# An antibody Fv against an Asgard AsnC family regulator

The starting design is an antibody Fv: VH: QVQLVQSGAEVKKPGASVKVSCKASGYNFILYRMHWVRQAPGQGLEWMGRIILHIGDTKYAPRLQDRVTMTRDTSTSTVYMELSSLRSEDTAVYYCARGQQRDPDYWGQGTTVTVSS VL: DVVMTQSPLSLPVTLGQPASISCKSSQSLPKKYKYYYLNWFQQRPGQSPRRLIYEASNRDSGVPDRFSGSGSGTDFTLKISRVEAEDVGVYYCMQHLYDPPTFGQGTRLEIK

Its target is an AsnC family transcriptional regulator from the Asgard group, possibly a single domain of it: MSRPTAFVMINAEIGEEEEVLRFLNEDIKVDEAYVVYGVYDLVCKVSSDTMKNLKDMVINQIRQAKGVRSTLTMVIVSK

Modelled complex:
């Protein structure tokens, strides 16, 4: 049974991309995270043990993290 | 303010198990990890393992992997460490410590576990 | 496992004098995400450990500025510019770049 999972697209403050990447990998421990080139600055795939933890706490913490300007979240509903 | 309060001292016989609790308050519990570190009398610190709280993922020191289990209860903000098949060399003070990122920053008060016949 | 070797293991110091503790790792501890994964902890008699220094050189909140950390690669140092009575205790370095995280064996600082 897969854990609840989302893709989160992130725009970061100028020069904060590596710090945001560290936060995603070290504090949250997301499944995958990348600094990217394009409309967004980073993308990550993040899972949690329940949908409530994913939506109400983990994704909200990413949105509010230092160096994060904005996010777009896509919660996975099926594969 | 961050606070980690551990369960009380335990006396056990060889071969038994012990389960130590660590109740967290003053911060967002599930966004961190919890480490367990022990200290035998007069000895240094030994890392036992850690649990990442929002996913329940565990990693244990290879020396203890067969005997240690770490769990959590997110509804009570409590982490548990269980050590089985106790031996006299497991006599130690057991600490929980909150990990931001990868390093312990706040430590519990310690729980003394004594293993004696 | 990465072995962390501290020296000296016992460090008697006169009040007001400087103290220096060495921590050497059995393999290099390079930066990751521009940070060293090397911490220093202080354990006062009868107390839980307390983090003093993180990322090799950053003082934790509430740590006096007489404490400083430095180093790179395999060699890291904790310095106390002027030892005070409250500094008595055991000091541990810890690496957590490689699994499992490992501590040095400890340096006992005493006032002579």
């Amino acid at each position: 049974m897969s854990r609840p999972t989302a893709f989160v697209m992130i725009n970061a403050e100028i020069g904060e991309e590596e710090e945001v990447l560290r936060f995603l990998n070290e504090d949250i421990k997301v499944d995958e995270a990348y600094v990217v080139y394009g409309v967004y600055d980073l993308v990550c795939k993040v899972s949690s043990d329940t949908m409530k933890n994913l939506k109400d706490m983990v994704i909200n913490q990413i949105r509010q993290a230092k160096g994060v300007r904005s996010t777009l979240t896509m919660v996975i509903v099926s594969k | 303010q961050v606070q980690l309060v551990q369960s009380g001292a335990e006396v056990k016989k060889p071969g038994a198990s012990v389960k130590v609790s660590c109740k967290a308050s003053g911060y967002n519990f599930i966004l961190y990890r919890m480490h367990w570190v022990r200290q035998a009398p007069g000895q240094g610190l030994e890392w036992m393992g850690r649990i990442i709280l929002h996913i329940g993922d565990t990693k244990y020191a290879p020396r203890l992997q067969d005997r240690v289990t770490m769990t959590r209860d997110t509804s009570t903000s409590t982490v548990y460490m269980e050590l089985s098949s106790l031996r006299s060399e497991d006599t130690a003070v057991y600490y929980c410590a909150r990990g931001q990122q990868r390093d312990p920053d706040y430590w519990g008060q310690g729980t003394t576990v004594t293993v004696s016949s | 496992d990465v072995v962390m070797t501290q020296s000296p293991l016992s460090l008697p110091v006169t009040l007001g004098q400087p103290a220096s503790i060495s921590c050497k790792s059995s393999q290099s501890l390079p930066k990751k995400y521009k940070y060293y994964y090397l911490n220093w902890f202080q354990q006062r008699p009868g107390q839980s450990p307390r983090r003093l220094i993180y990322e090799a050189s950053n003082r934790d909140s509430g740590v006096p500025d007489r404490f400083s950390g430095s180093g790179s690669g395999t060699d890291f140092t904790l310095k106390i510019s002027r030892v005070e009575a409250e500094d008595v205790g055991v000091y541990y370095c810890m690496q957590h770049l490689y699994d499992p995280p490992t501590f040095g064996q400890g340096t006992r600082l005493e006032i002579k």

All structures and binding changes here come from computational prediction, not measurement. Binder residues carry H: for the heavy chain or L: for the light chain, and target residues have no prefix. Numbering is sequential along each chain, not an antibody scheme.

The light chain's CDR-L1 lays its tyrosines along the target helix bearing E19, R22 and E26. In the heavy chain, CDR-H2 sits against I28, K29, S48 and D49, while CDR-H1 reaches E26, N53 and Q61. CDR-H3 meets D27, and framework residue H:R72 forms a salt bridge with D49.

## 1. Position H:30

The mutation is I to Y at position H:30, where the isoleucine rests against N53. For predicted binding, it is about neutral, so the starting design stays. The tyrosine hydrogen-bonds to D49 and N53 and touches M57, but H:H54 loses its bond to S48, which may cancel the gain.

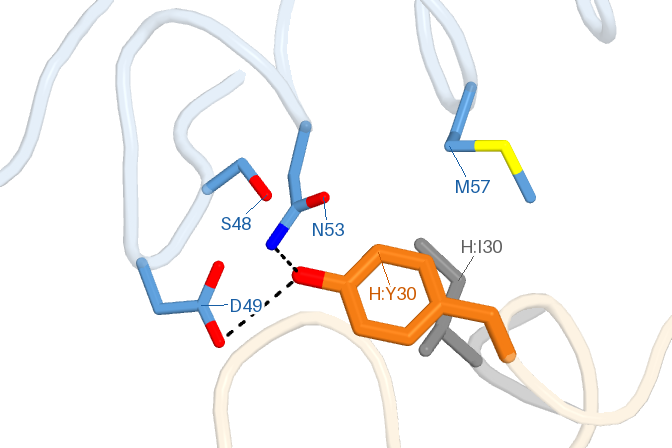
I to Y at H:30, with the old side chain gray, the new one orange, and target residues S48, D49, N53 and M57 blue. Here and below, any dashes link polar atoms that lie close in one sampled model; the text goes by what most predictions agree on, which may be fewer bonds.

## 2. Positions L:33, L:34 and L:35

This step combines Y to I at position L:33, K to I at L:34 and Y to V at L:35. L:Y33 lies on L21, R22 and E26 and hydrogen-bonds to N25. L:K34 grazes E18, and L:Y35 bonds to E19 and leans on R22.

Relative to the starting design, predicted binding deteriorates, and the mutations are dropped. The variant cannot be placed reliably. Short branched side chains probably cannot replace the tyrosines' broad rings and hydroxyls.

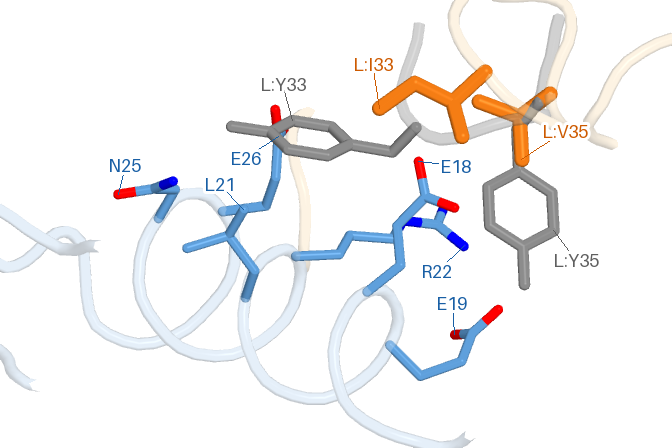
Y to I at L:33 and Y to V at L:35, overlaid on the earlier pose beside E19, L21, R22, N25 and E26.

## 3. Positions H:31, H:101 and L:34

The mutations are L to R at position H:31, Q to S at H:101 and K to G at L:34. The leucine contacts Q61, the glutamine's backbone bonds to D27, and the lysine only brushes E18.

The variant's predicted affinity is higher, making it the best design so far. H:R31 keeps the Q61 contact and adds a hydrogen bond there, and H:N28 gains one to D56. H:S101 and L:G34 hardly reach the target. The new polar contacts may help, but no single mutation can be credited.

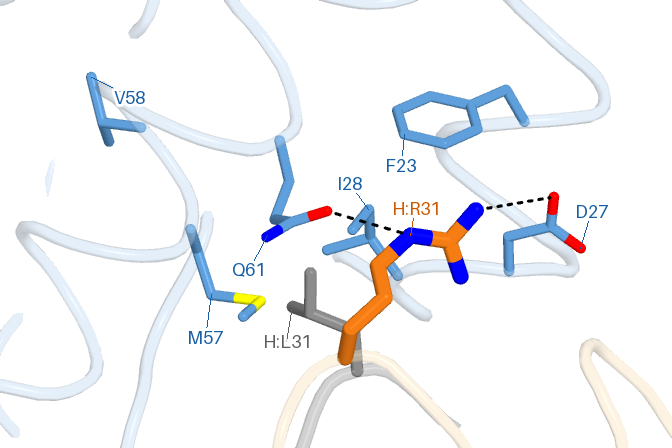
L to R at H:31, near F23, D27, M57 and Q61.

## 4. Position H:99

G to F at position H:99 replaces a CDR-H3 glycine that has no consistent target contact. Modelled target engagement improves over the best design so far, and the mutation is kept. The phenylalanine makes no steady contact either, and H:H54 loses a bond to the S47 backbone, so contacts do not explain the gain. The larger residue might steady the loop.

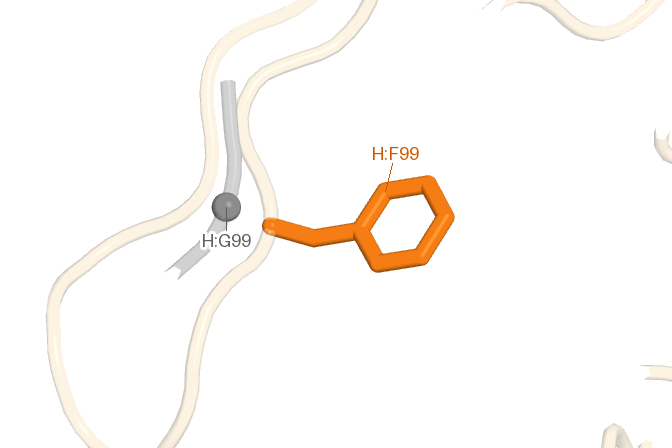
G to F at H:99, with no target residue close enough to draw.

## 5. Positions H:54, H:57 and L:37

This step makes H to T at position H:54, D to Y at H:57 and Y to D at L:37. The histidine hydrogen-bonds to S48 and the backbones of I28 and D49, and touches M57. H:D57 skims K29, while L:Y37 rests on E26 and bonds to it.

For predicted binding, the combination is highly detrimental and is discarded. No dependable pose emerges. An aspartate facing E26 could be repelled, though the mutations' effects cannot be separated here.

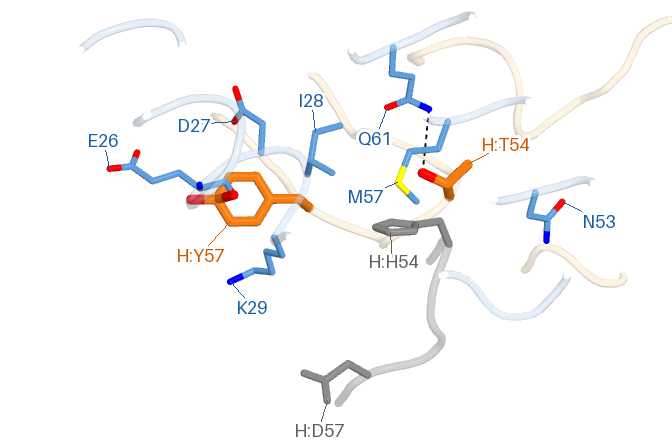
H to T at H:54 and D to Y at H:57, with D27, I28, K29, N53 and M57.

## 6. Position H:57

D to L at position H:57 changes only the aspartate that skims K29. Against the best design so far, computed binding deteriorates sharply, so the aspartate stays. The binder adopts a different pose, with the leucine just reaching D27. So faint an original contact explains little, although a negative charge may help orient CDR-H2 near K29.

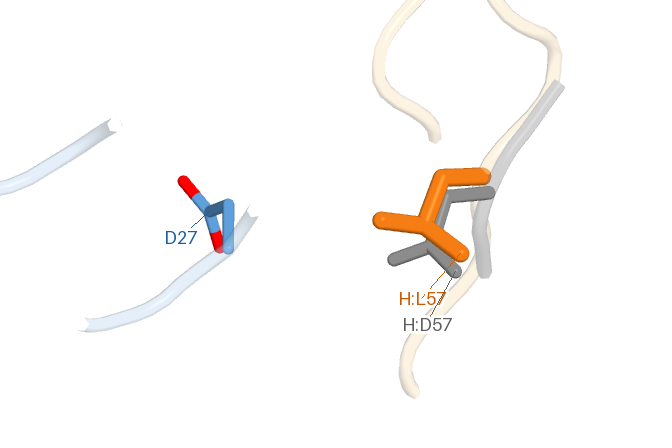
D to L at H:57 near D27, with the old binder overlaid on the new pose.

## 7. Position L:37

Y to I at position L:37 replaces the tyrosine that lies against E26 and hydrogen-bonds to it. Expected affinity is far lower than for the best design so far, and the mutation is dropped.

The isoleucine has no lasting target contact. The heavy chain gains contacts with R3 and D27, but the bonds from H:R31 to Q61 and H:S101 to R22 disappear. The tyrosine's hold on E26 seems to help seat the whole Fv.

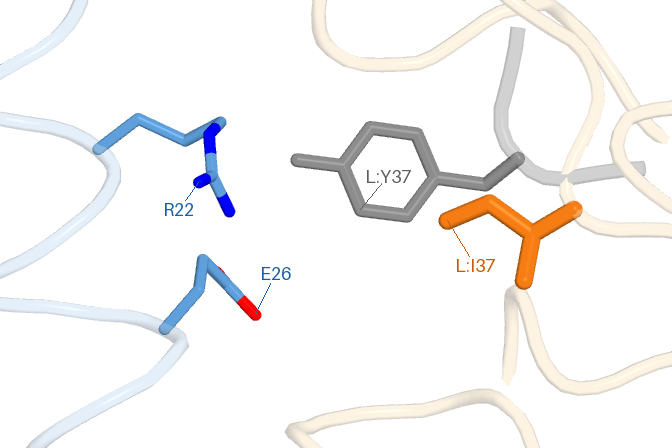
Y to I at L:37, with R22 and E26.

## 8. Position L:33

The mutation is Y to R at position L:33, whose tyrosine covers E18, L21, R22 and E26 and bonds to N25. Predicted engagement is greatly reduced, so the tyrosine remains. The variant's placement is uncertain. Despite the nearby glutamates, arginine may fit this helix face less well than a ring, and R22 could repel it.

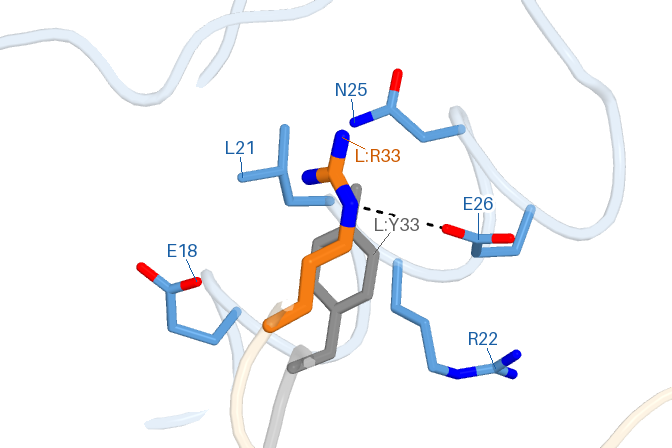
Y to R at L:33, with E18, L21, R22, N25 and E26.

## 9. Position H:55

I to K at position H:55 alters a residue that touches S48 and bonds to R3 through its backbone. For predicted binding, the mutation is beneficial, and it joins the best design so far.

The lysine keeps the R3 bond, forms a salt bridge with D31 and hydrogen-bonds to the K29 backbone. H:D57 also pairs with R3. These gains apparently outweigh the like charges now close together, H:K55 with R3 and H:R33 with K29.

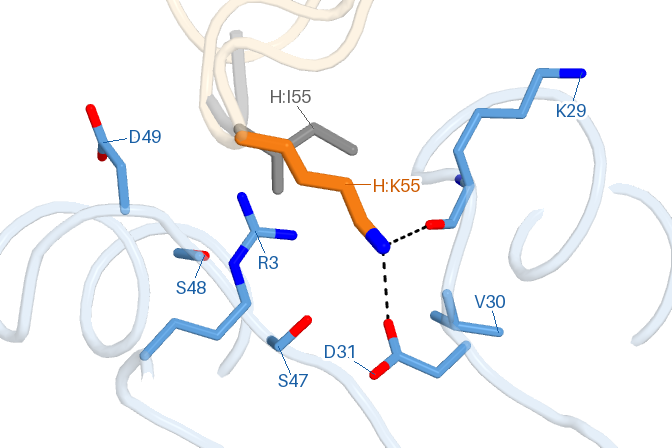
I to K at H:55, among R3, K29, D31, S47 and S48.

## 10. Position H:54

H to N at position H:54 exchanges the histidine that bonds to I28, S48 and D49 and lies against M57. Relative to the best design so far, modelled binding deteriorates badly, and the histidine is retained.

The asparagine touches M57 and bonds to S48 through its backbone, but the I28 and D49 bonds vanish, and H:I30 leaves M57. The smaller amide probably cannot reproduce the ring's bonding geometry.

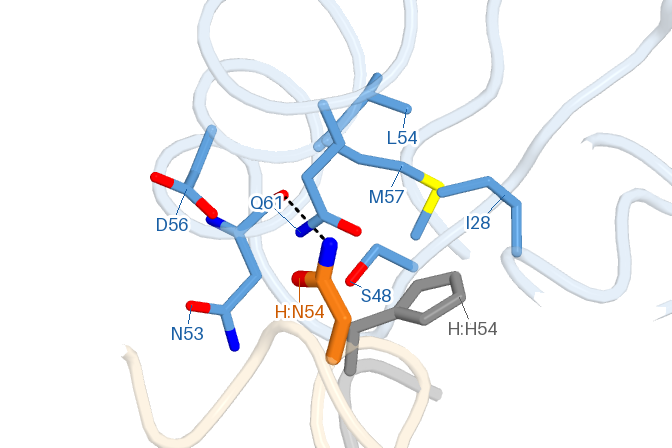
H to N at H:54, with I28, S48, N53 and M57.

## 11. Position H:33

The mutation is R to H at position H:33, where the arginine bonds to the E26 backbone and sits near K29. Predicted affinity is higher, and this variant becomes the best design so far. The histidine bonds to the D27 backbone and settles against K29. Being mostly uncharged, it likely relieves repulsion while still offering a hydrogen bond.

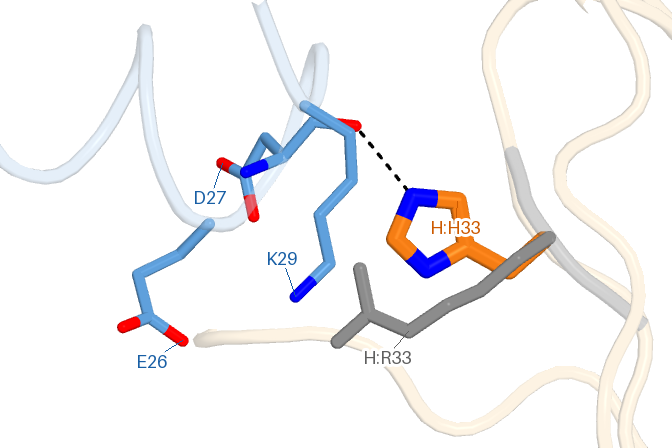
R to H at H:33, beside E26, D27 and K29.

## 12. Position H:54

H to D at position H:54 replaces the histidine contacting I28, S48, D49 and M57. As far as predicted binding goes, it is strongly detrimental and is not kept. No trustworthy pose results. A carboxylate would plausibly be unwelcome near D49 and backbone carbonyls, and it cannot donate hydrogen bonds as histidine does.

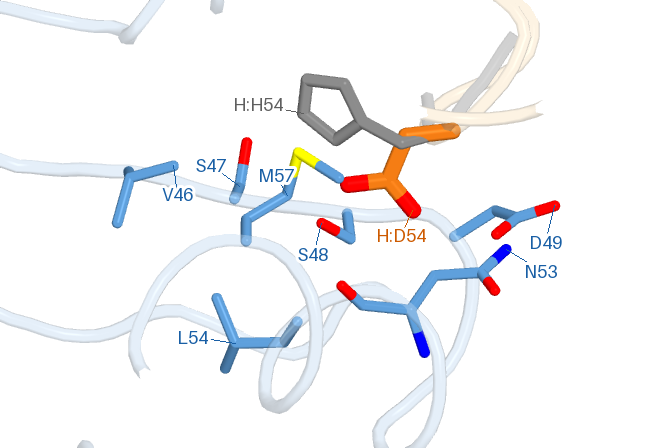
H to D at H:54, overlaid on the earlier pose near S47, S48, D49 and M57.

## 13. Position H:55

K to I at position H:55 restores the starting residue in place of a lysine that pairs with D31, bonds to R3 and K29, and touches S47. Compared with the best design so far, computed binding weakens, so the lysine stays. The isoleucine merely rests on R3, supporting the inference that the lysine's polar contacts matter.

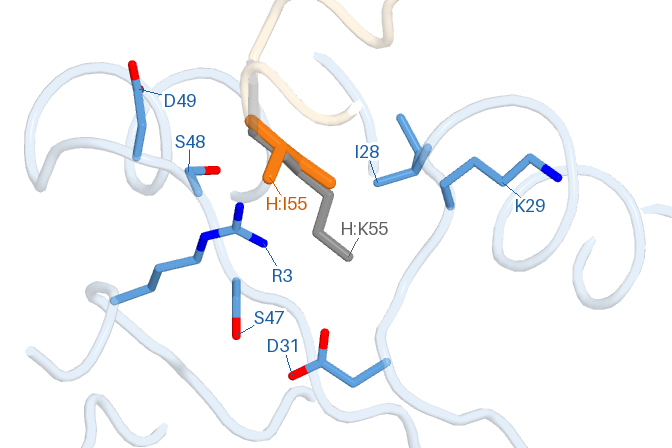
K to I at H:55, with R3, K29, D31 and S47.

## 14. Positions H:52, H:101 and L:33

This step joins I to M at position H:52, S to Y at H:101 and Y to D at L:33. H:I52 presses on K29, H:S101 by now bonds to R22 and D27, and L:Y33 spans the helix from E18 to E26.

Predicted affinity is much lower than for the best design so far, and the set is discarded. With no reliable pose, the cause is uncertain. Losing L:Y33 is a suspect given step 8, especially with an acid placed among glutamates.

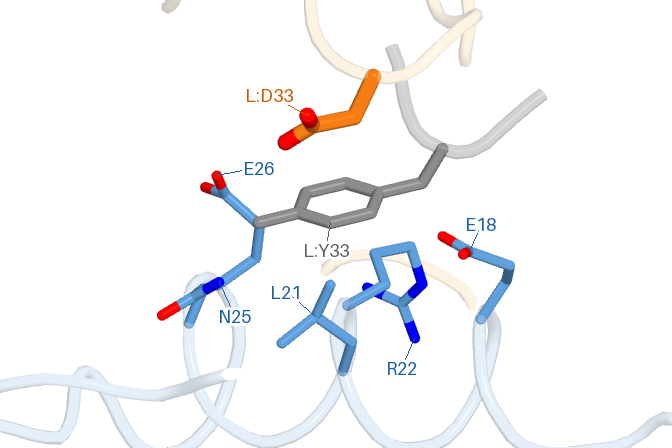
Y to D at L:33, with E18, L21, R22, N25 and E26.

## 15. Positions H:52, H:55 and H:101

The mutations are I to V at position H:52, K to I at H:55 and S to E at H:101. The isoleucine contacts K29, the lysine pairs with D31, and the serine bonds to R22 and D27.

Modelled engagement falls far below that of the best design so far, and none is kept. The pose is unresolved. The H:55 reversal is unfavorable alone in step 13, and a glutamate near D27 may add repulsion.

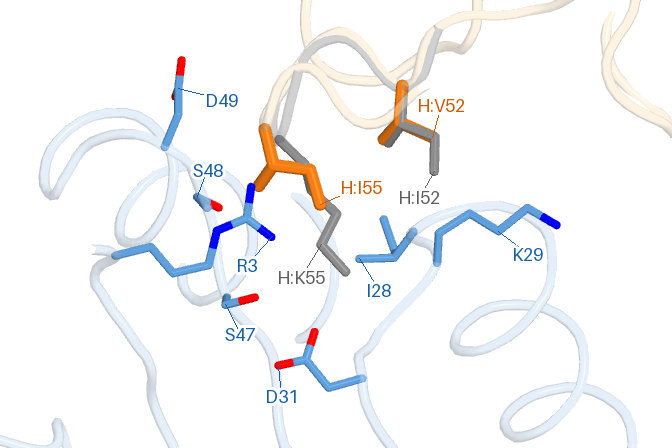
K to I at H:55 and I to V at H:52, overlaid on the earlier pose near R3, K29, D31 and S48.

## The resulting design

The best design overall comes from step 11: VH: QVQLVQSGAEVKKPGASVKVSCKASGYNFIRYHMHWVRQAPGQGLEWMGRIILHKGDTKYAPRLQDRVTMTRDTSTSTVYMELSSLRSEDTAVYYCARFQSRDPDYWGQGTTVTVSS VL: DVVMTQSPLSLPVTLGQPASISCKSSQSLPKKYGYYYLNWFQQRPGQSPRRLIYEASNRDSGVPDRFSGSGSGTDFTLKISRVEAEDVGVYYCMQHLYDPPTFGQGTRLEIK

It carries H:R31, H:H33, H:K55, H:F99, H:S101 and L:G34. Its predicted binding is far better than the starting design's, and its interface is modelled with confidence.

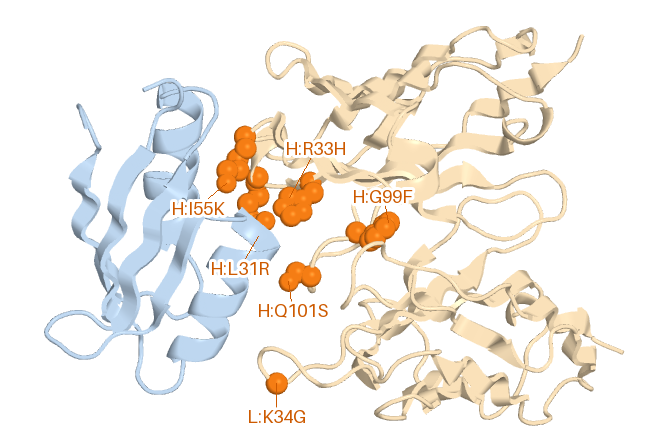
The final complex, with the target pale blue, the binder pale orange and side chains that differ from the start as orange spheres.

## What this target wants

Along the helix from E18 to E26, the predictions favor tyrosines at L:33 and L:37, which combine ring packing with hydrogen bonds to N25 and E26. In CDR-H2, they favor histidine at H:54 between I28, S48 and D49, lysine at H:55 to reach D31, and aspartate at H:57 near R3. Beside K29, histidine does better than arginine at H:33.

Phenylalanine at H:99 is favored without a steady target contact. Arginine at H:31 meets D27 and Q61, and serine at H:101 bonds to R22 and D27, but their benefit is seen only together and with L:G34.

The predictions argue against replacing those tyrosines with aliphatic or charged residues, shrinking H:H54, or putting aliphatic side chains at H:55 or H:57. Charges appear best placed where an opposite partner is within reach.